# Editing a minibinder against the phosphocarrier protein HPr

A surface that mixes greasy side chains with positive charges poses a double problem: a binder must shield the nonpolar groups from water while leaving the charged ones solvated or paired. Here that surface belongs to the phosphocarrier protein HPr from Oscillospiraceae, and its intended partner is a helical minibinder of 70 residues.

Target sequence: MIQFDHIVQDPEGLHARPAGKLVKFAQACSSEIRILSGEKSASAKKLFAVMGLGIKRGDTITLLVEGENENPDCEKLKAFCKESI

Starting binder sequence: DALEKLKKAFLKIIEENKGGSIEEILKAAVKFEDKVEEVAKKEKGASAEIVEKMLDYMIDFAEDYIDKRW

This is the structural model for those sequences.
């Protein structure tokens, strides 16, 4: 399992379009990907679960990546977060 | 086809929860997402395409319906 923190930059937070981009990316990964925000967590592969976290611009989230491909998937996810959310 | 059945089921769940809070609608939608995954696992060969198209549909719905109510 690998984890890292990301500060959400998208002006809409994780609303439908940014959340949808993340979910599409995560569904292409074989690893499990979870998002932690405060006391809440959700699979990054589930659109409405991600939206339900209520994440806003400037919030710090923790990404957890676990699987046989966790190392390459985590590196791609870090780049995705930096570029897209 | 399977995609249209999923769309109809999704809209029915939304309609059934329309009088509830946004939190209630999201909770019902999360449960629906779990069912999509189960259906996709049973439909060999086409499951990835169905899931992707259903995801696109749900993203568009969320932008039009849920984001405007938040």
């Amino acid at each position: 399992m690998i984890q890292f923190d990301h500060i959400v930059q998208d002006p809409e937070g994780l609303h439908a379009r940014p959340a949808g981009k993340l979910v599409k990316f995560a569904q292409a990964c074989s690893s499990e990907i979870r998002i932690l925000s405060g006391e809440k967590s959700a699979s990054a592969k589930k659109l409405f679960a991600v939206m339900g976290l209520g994440i806003k611009r400037g919030d710090t989230i923790t990404l957890l990546v676990e699987g046989e491909n966790e190392n390459p998937d985590c590196e791609k996810l870090k780049a995705f977060c930096k570029e897209s959310i | 086809d399977a995609l249209e059945k999923l769309k109809k089921a999704f809209l029915k769940i939304i309609e059934e929860n329309k009088g509830g809070s946004i939190e209630e609608i999201l909770k019902a939608a999360v449960k629906f997402e779990d069912k999509v995954e189960e259906v996709a696992k049973k439909e060999k060969g086409a499951s990835a395409e169905i899931v992707e198209k259903m995801l696109d549909y749900m993203i568009d719905f969320a932008e039009d319906y849920i984001d405007k109510r938040w």

All structures here are predicted, and every verdict on binding is computed from them rather than measured. Each variant is made by editing the best design so far.

## E33R, D34E and E63Q

Binder E33 rests against target K46, L47 and F48, hydrogen bonding to the backbone of the last two. Binder D34 and E63 form salt bridges with target K46 and R17, respectively. Do these edits help or harm binding?

They are predicted to harm it greatly, and are dropped. The variant cannot be placed reliably on the target. Losing two acids and adding arginine beside a positive surface is a plausible cause, though no single edit can be blamed.

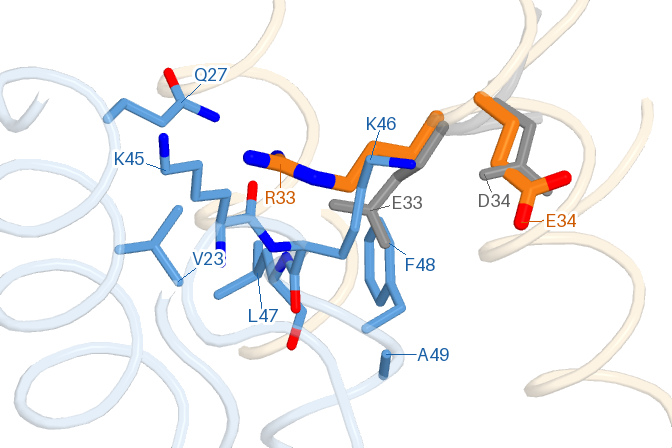
E33R and D34E, laid onto the earlier design's pose, with old side chains gray, new ones orange and target residues, including K46, L47 and F48, blue. These views use one predicted model apiece and draw its polar contacts as dashes; the text counts only contacts that most of the models share.

## V51R

Binder V51, in helix 3, only grazes target Q27. With V51R, is binding tightened or loosened?

Tightened, by the look of the prediction, and V51R is carried forward. Arginine also just grazes Q27, so the contacts do not explain the gain.

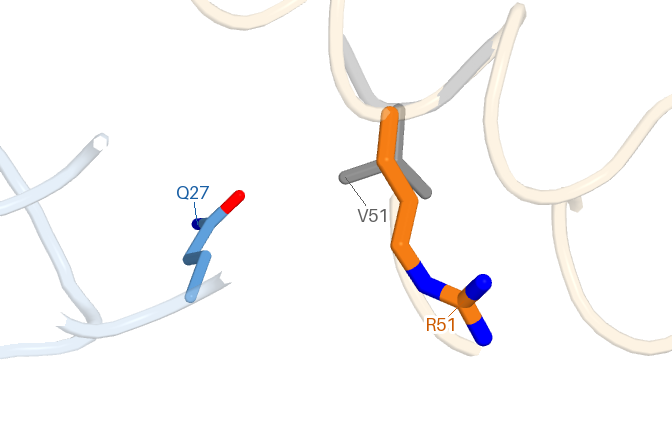
V51R beside target Q27.

## V30A

Binder V30, in helix 2, lies against target F48 and A49. How does V30A look for binding?

Unremarkable, with predicted binding about unchanged, so valine stays. Alanine reaches both residues, and binder L26 picks up target M51. Valine's extra methyl groups seem dispensable.

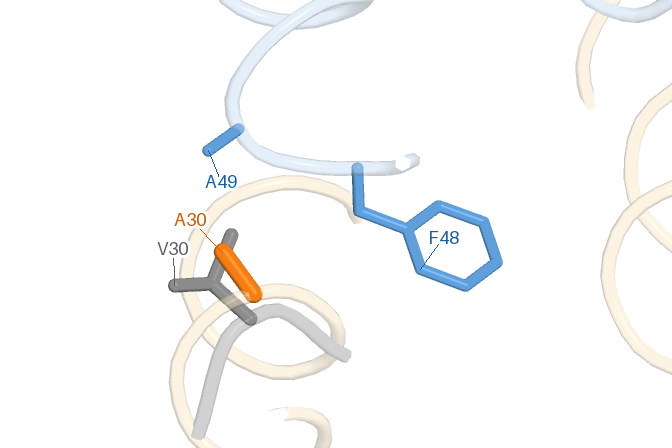
V30A beside target F48 and A49.

## R69M

Binder R69, at the end of helix 3, has no lasting contact with the target. Is this a worse binder after R69M than the best design so far?

No, it is predicted to bind about the same, and the edit is not kept. Methionine also stays clear of the target, which probably explains the indifference, although binder I66 loses touch with target M51.

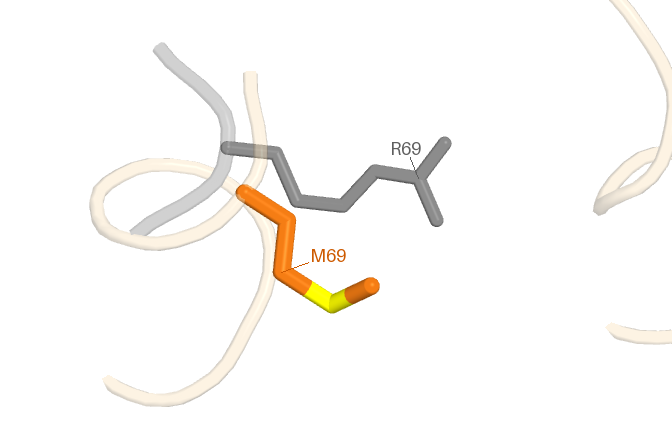
R69M, with no target residue near enough to draw.

## L26V

Binder L26, in helix 2, leans on target F48. Could L26V weaken the interaction?

Unlikely; it is expected to stay similar, and leucine remains. Valine only brushes target F48 and G52. Binder A62 gains contact with F48 as binder I66 loses it, and binder W70 leaves target H15. A smaller branched, nonpolar residue appears adequate here.

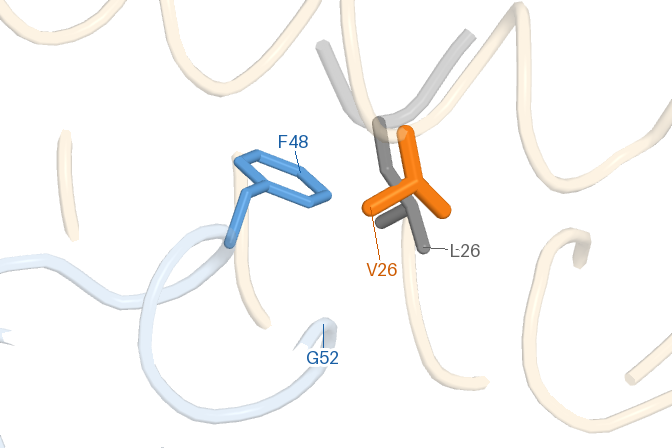
L26V beside target F48 and G52.

## L26G, E63D and D67E

Binder L26 touches target F48, and binder E63 pairs with target R17. Binder D67, late in helix 3, meets target H15 and A16 and hydrogen bonds to the A16 backbone. Does this trio hurt or help binding?

It hurts in the prediction, and is dropped. D63 keeps the salt bridge, but G26 scarcely reaches F48, E67 holds no stable contact, and binder I66 loses F48. Either the lost hydrogen bond or glycine, which removes packing and destabilizes helices, could be responsible.

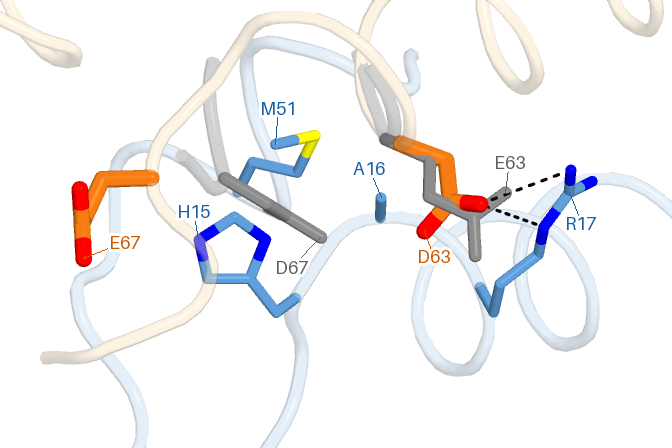
E63D and D67E beside target H15, A16, R17 and M51.

## L26N

Binder L26 offers target F48 a purely nonpolar surface, whereas asparagine is polar. Put plainly, does L26N help or harm binding?

It harms predicted binding, so leucine stays. N26 still touches F48 and adds a hydrogen bond to its backbone, but binder I66 and W70 lose target F48 and H15, respectively. The new bond may not repay the cost of taking an amide out of water.

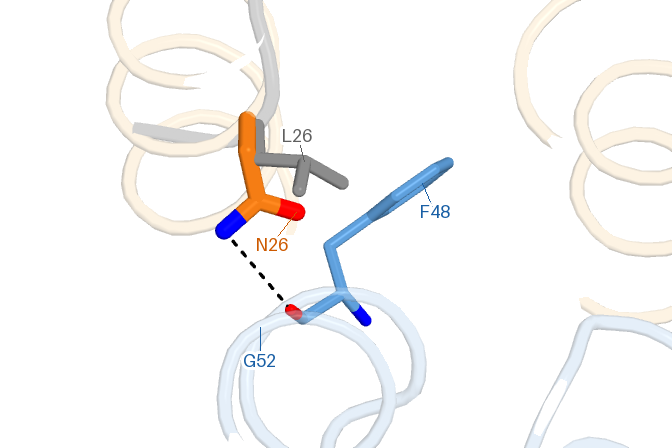
L26N beside target F48 and G52.

## A29L, D60P and I66L

Binder A29, in helix 2, touches target F48. In helix 3, binder D60 forms a salt bridge with target R17, and binder I66 covers target F48 and M51. Do these edits tighten or loosen binding?

They loosen it, going by the model, and none is kept. Both leucines preserve the old contacts, but P60 loses the salt bridge and binder I59 leaves target L47. Proline, which lacks the backbone NH a helix needs, is the natural suspect, though it is not tested alone.

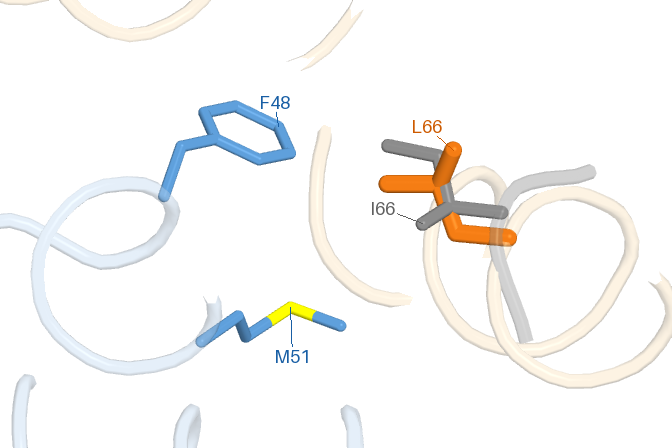
I66L beside target F48 and M51.

## D67K

Binder D67 touches target H15 and A16 and bonds to the A16 backbone, but it also sits near the like charge of target E12. How does a switch to lysine look for binding?

Poor; predicted binding deteriorates, and the edit is dropped. K67 forms a salt bridge with E12 and keeps H15, but loses A16. Binder E63 also parts from target R17, and binder I66 from target M51. The new charge pair apparently cannot cover these losses.

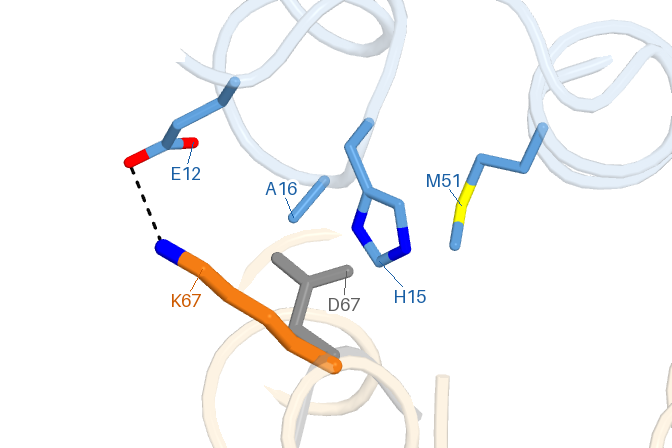
D67K beside target E12, H15, A16 and M51.

## D67L

Leucine resembles binder D67 in shape, without the charged group that sits by target H15 and A16. Is D67L a worse binder than the best design so far?

Yes, it is predicted to bind worse, so aspartate stays. Leucine lies against both residues, but its side chain cannot hydrogen bond to the A16 backbone. That bond seems to matter more than relieving repulsion from target E12.

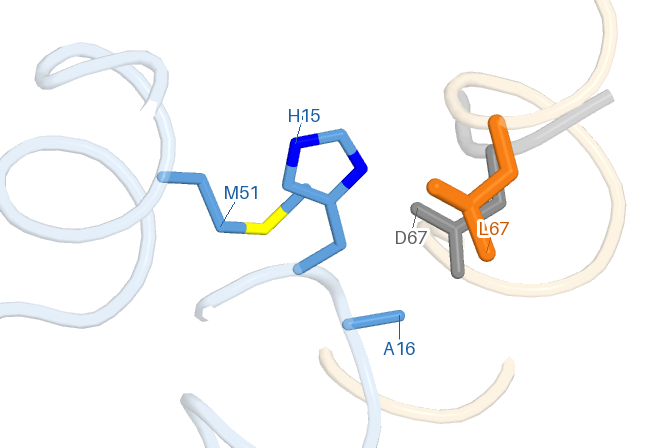
D67L beside target H15, A16 and M51.

## D67I

Isoleucine, which branches closer to the backbone, now replaces binder D67 against target H15 and A16. Could this weaken the interaction?

Yes, the model suggests it does, and the edit is discarded. I67 makes no persistent contact with the target. Every replacement tried here, even glutamate, loses the A16 hydrogen bond, which suggests that both aspartate's chemistry and its short reach count.

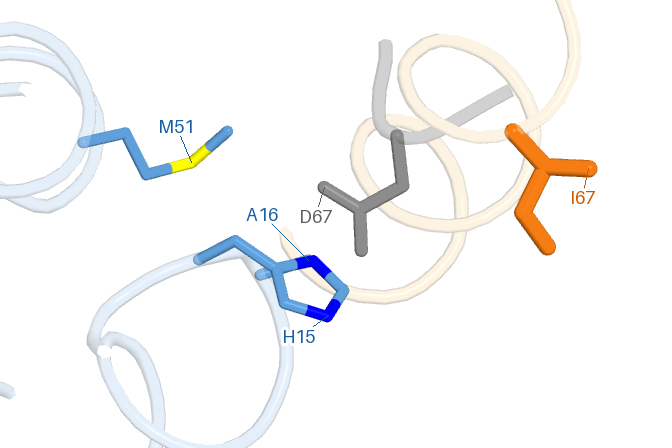
D67I beside target H15, A16 and M51.

## A62V

Binder A62, in helix 3, sits against target M51. Does the larger valine hurt or help binding?

It hurts predicted binding severely, and alanine is retained. Valine touches target A16, F48 and M51, but binder I66 loses F48 and M51, and binder D67 loses its bond to A16. The added bulk probably wedges the end of the helix away.

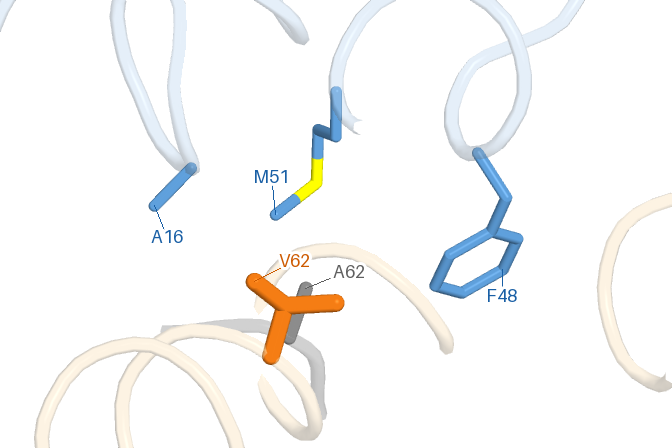
A62V beside target A16, F48 and M51.

## A29Y, E38A and I59T

In helix 2, binder A29 touches target F48, while binder E38 has no regular target contact. In helix 3, binder I59 rests on target G20 and L47. Do these edits help or harm binding?

They help, as computed, and all three are carried forward. Y29 lies against F48, A38 stays off the target, and T59 only skims target A16, R17, G20 and L47. Binder E52 gains a salt bridge with target K24 and binder W70 reaches target G54, while binder I66 loses F48. Aromatic packing between Y29 and F48 may contribute, but the credit cannot be assigned to one edit.

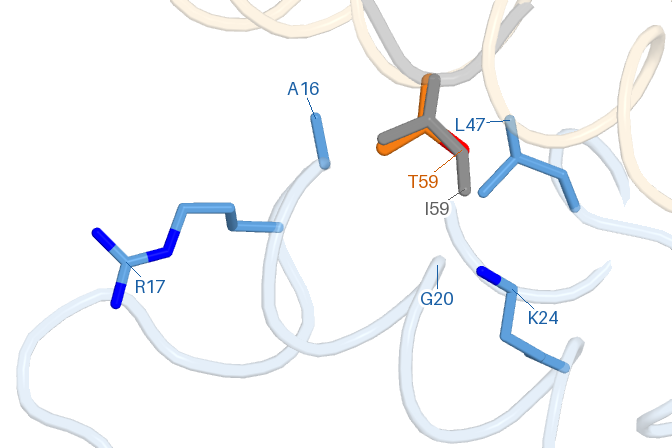
I59T beside target A16, R17, G20, K24 and L47.

## L26M

Binder L26 still leans on target F48. With the longer, unbranched methionine, is binding tightened or loosened?

Loosened, by the look of the model, so leucine stays. M26 touches target M51 as well as F48, while binder W70 loses target G54. Since valine is tolerated and asparagine is not, the position may prefer compact, branched hydrocarbons; flexible methionine could cost more to hold still.

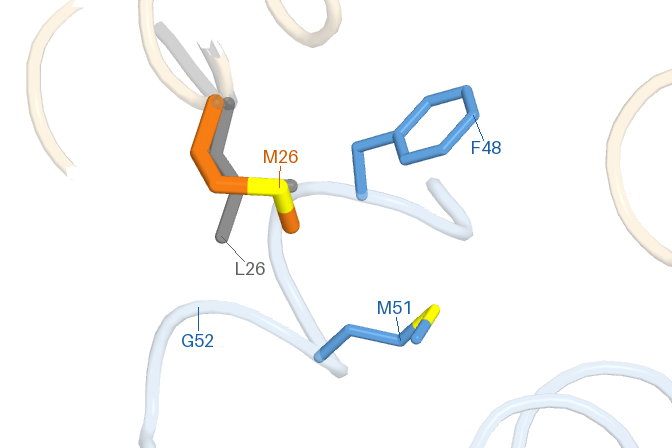
L26M beside target F48, M51 and G52.

## W70Q

Binder W70, in the loop ending the chain, spreads across target H15, M51, G54 and K56. How does W70Q look for binding?

Promising: predicted binding improves, and the edit is kept. Glutamine makes only glancing contact with M51, so the contacts do not account for the gain.

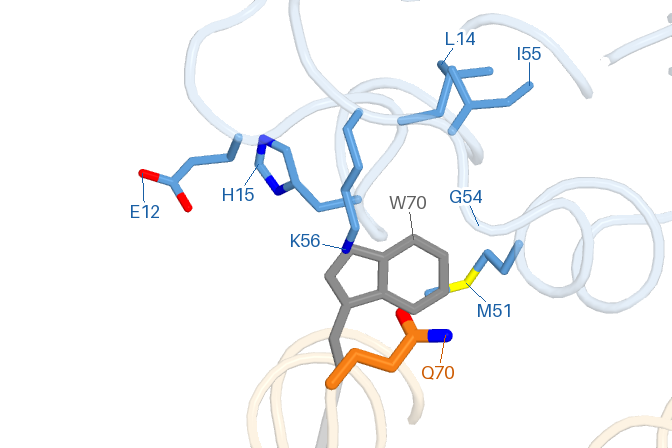
W70Q beside target residues including H15, M51, G54 and K56.

## L3V, G20K and V30A

Binder L3, in helix 1, and binder G20, in a loop, have no sustained target contact. Binder V30 lies against target F48 and A49. Is this variant a worse binder than the best design so far?

No, it is predicted to bind better, and all three edits stay. V3 and K20 remain off the target, while A30 keeps both contacts and adds a hydrogen bond from its backbone to target K46. Binder L26 gains target G52, and binder Q70 bonds to the backbone of target M51. The binder may settle closer, but V30A alone is neutral in an earlier design, so the gain may depend on the other changes.

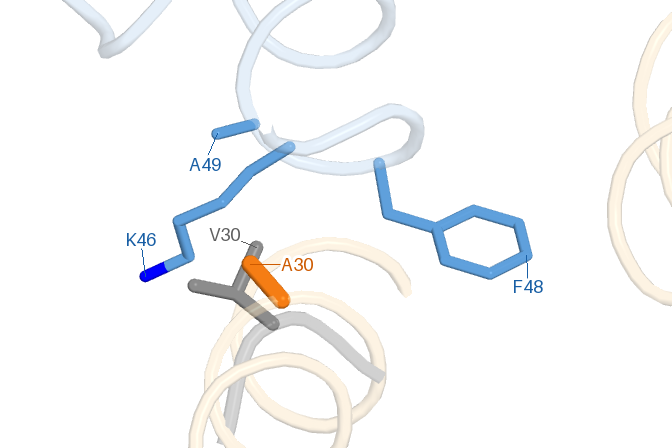
V30A beside target K46, F48 and A49.

## The resulting design

The best design overall carries L3V, G20K, A29Y, V30A, E38A, V51R, I59T and W70Q. Its interface is modelled with confidence, and it is predicted to bind far better than the start.

Final binder sequence: DAVEKLKKAFLKIIEENKGKSIEEILKAYAKFEDKVEAVAKKEKGASAEIREKMLDYMTDFAEDYIDKRQ

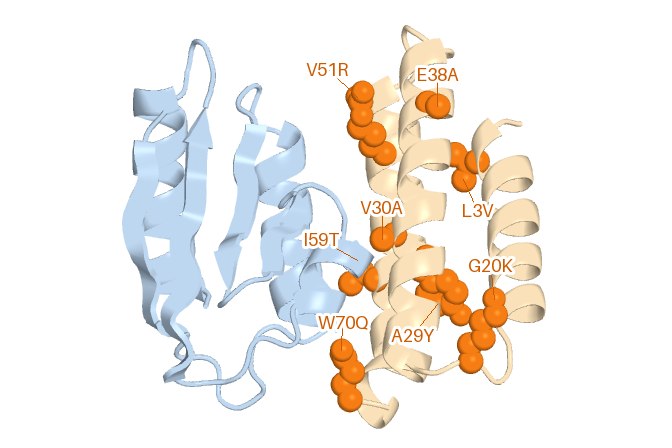
The whole final complex, with the target pale blue, the binder pale orange and side chains that differ from the start as orange spheres.

## What this target wants from a binder

The predictions favor a largely nonpolar cradle for target F48, built from binder F10, L26, Y29, A30 and M58, with binder A62 and I66 against target M51. Binder position 26 suits leucine or valine, position 30 accepts alanine or valine, and position 62 should stay small. Binder L55 adds packing against target V23, K24 and L47.

Around this core they favor acids: binder D34 for target K46, D56 for target K24, and D60 and E63 for target R17. Binder E33 bonds to the backbone of target L47 and F48, and binder D67 to that of target A16. Of these, only D67 is tested by single edits, and it beats every replacement.

The predictions argue against extra bulk at binder position 62, asparagine or methionine at 26 and, less directly, proline or glycine in the contact helices. More contact is not automatically better: at position 70, glutamine is favored over a tryptophan that touches much more of the target.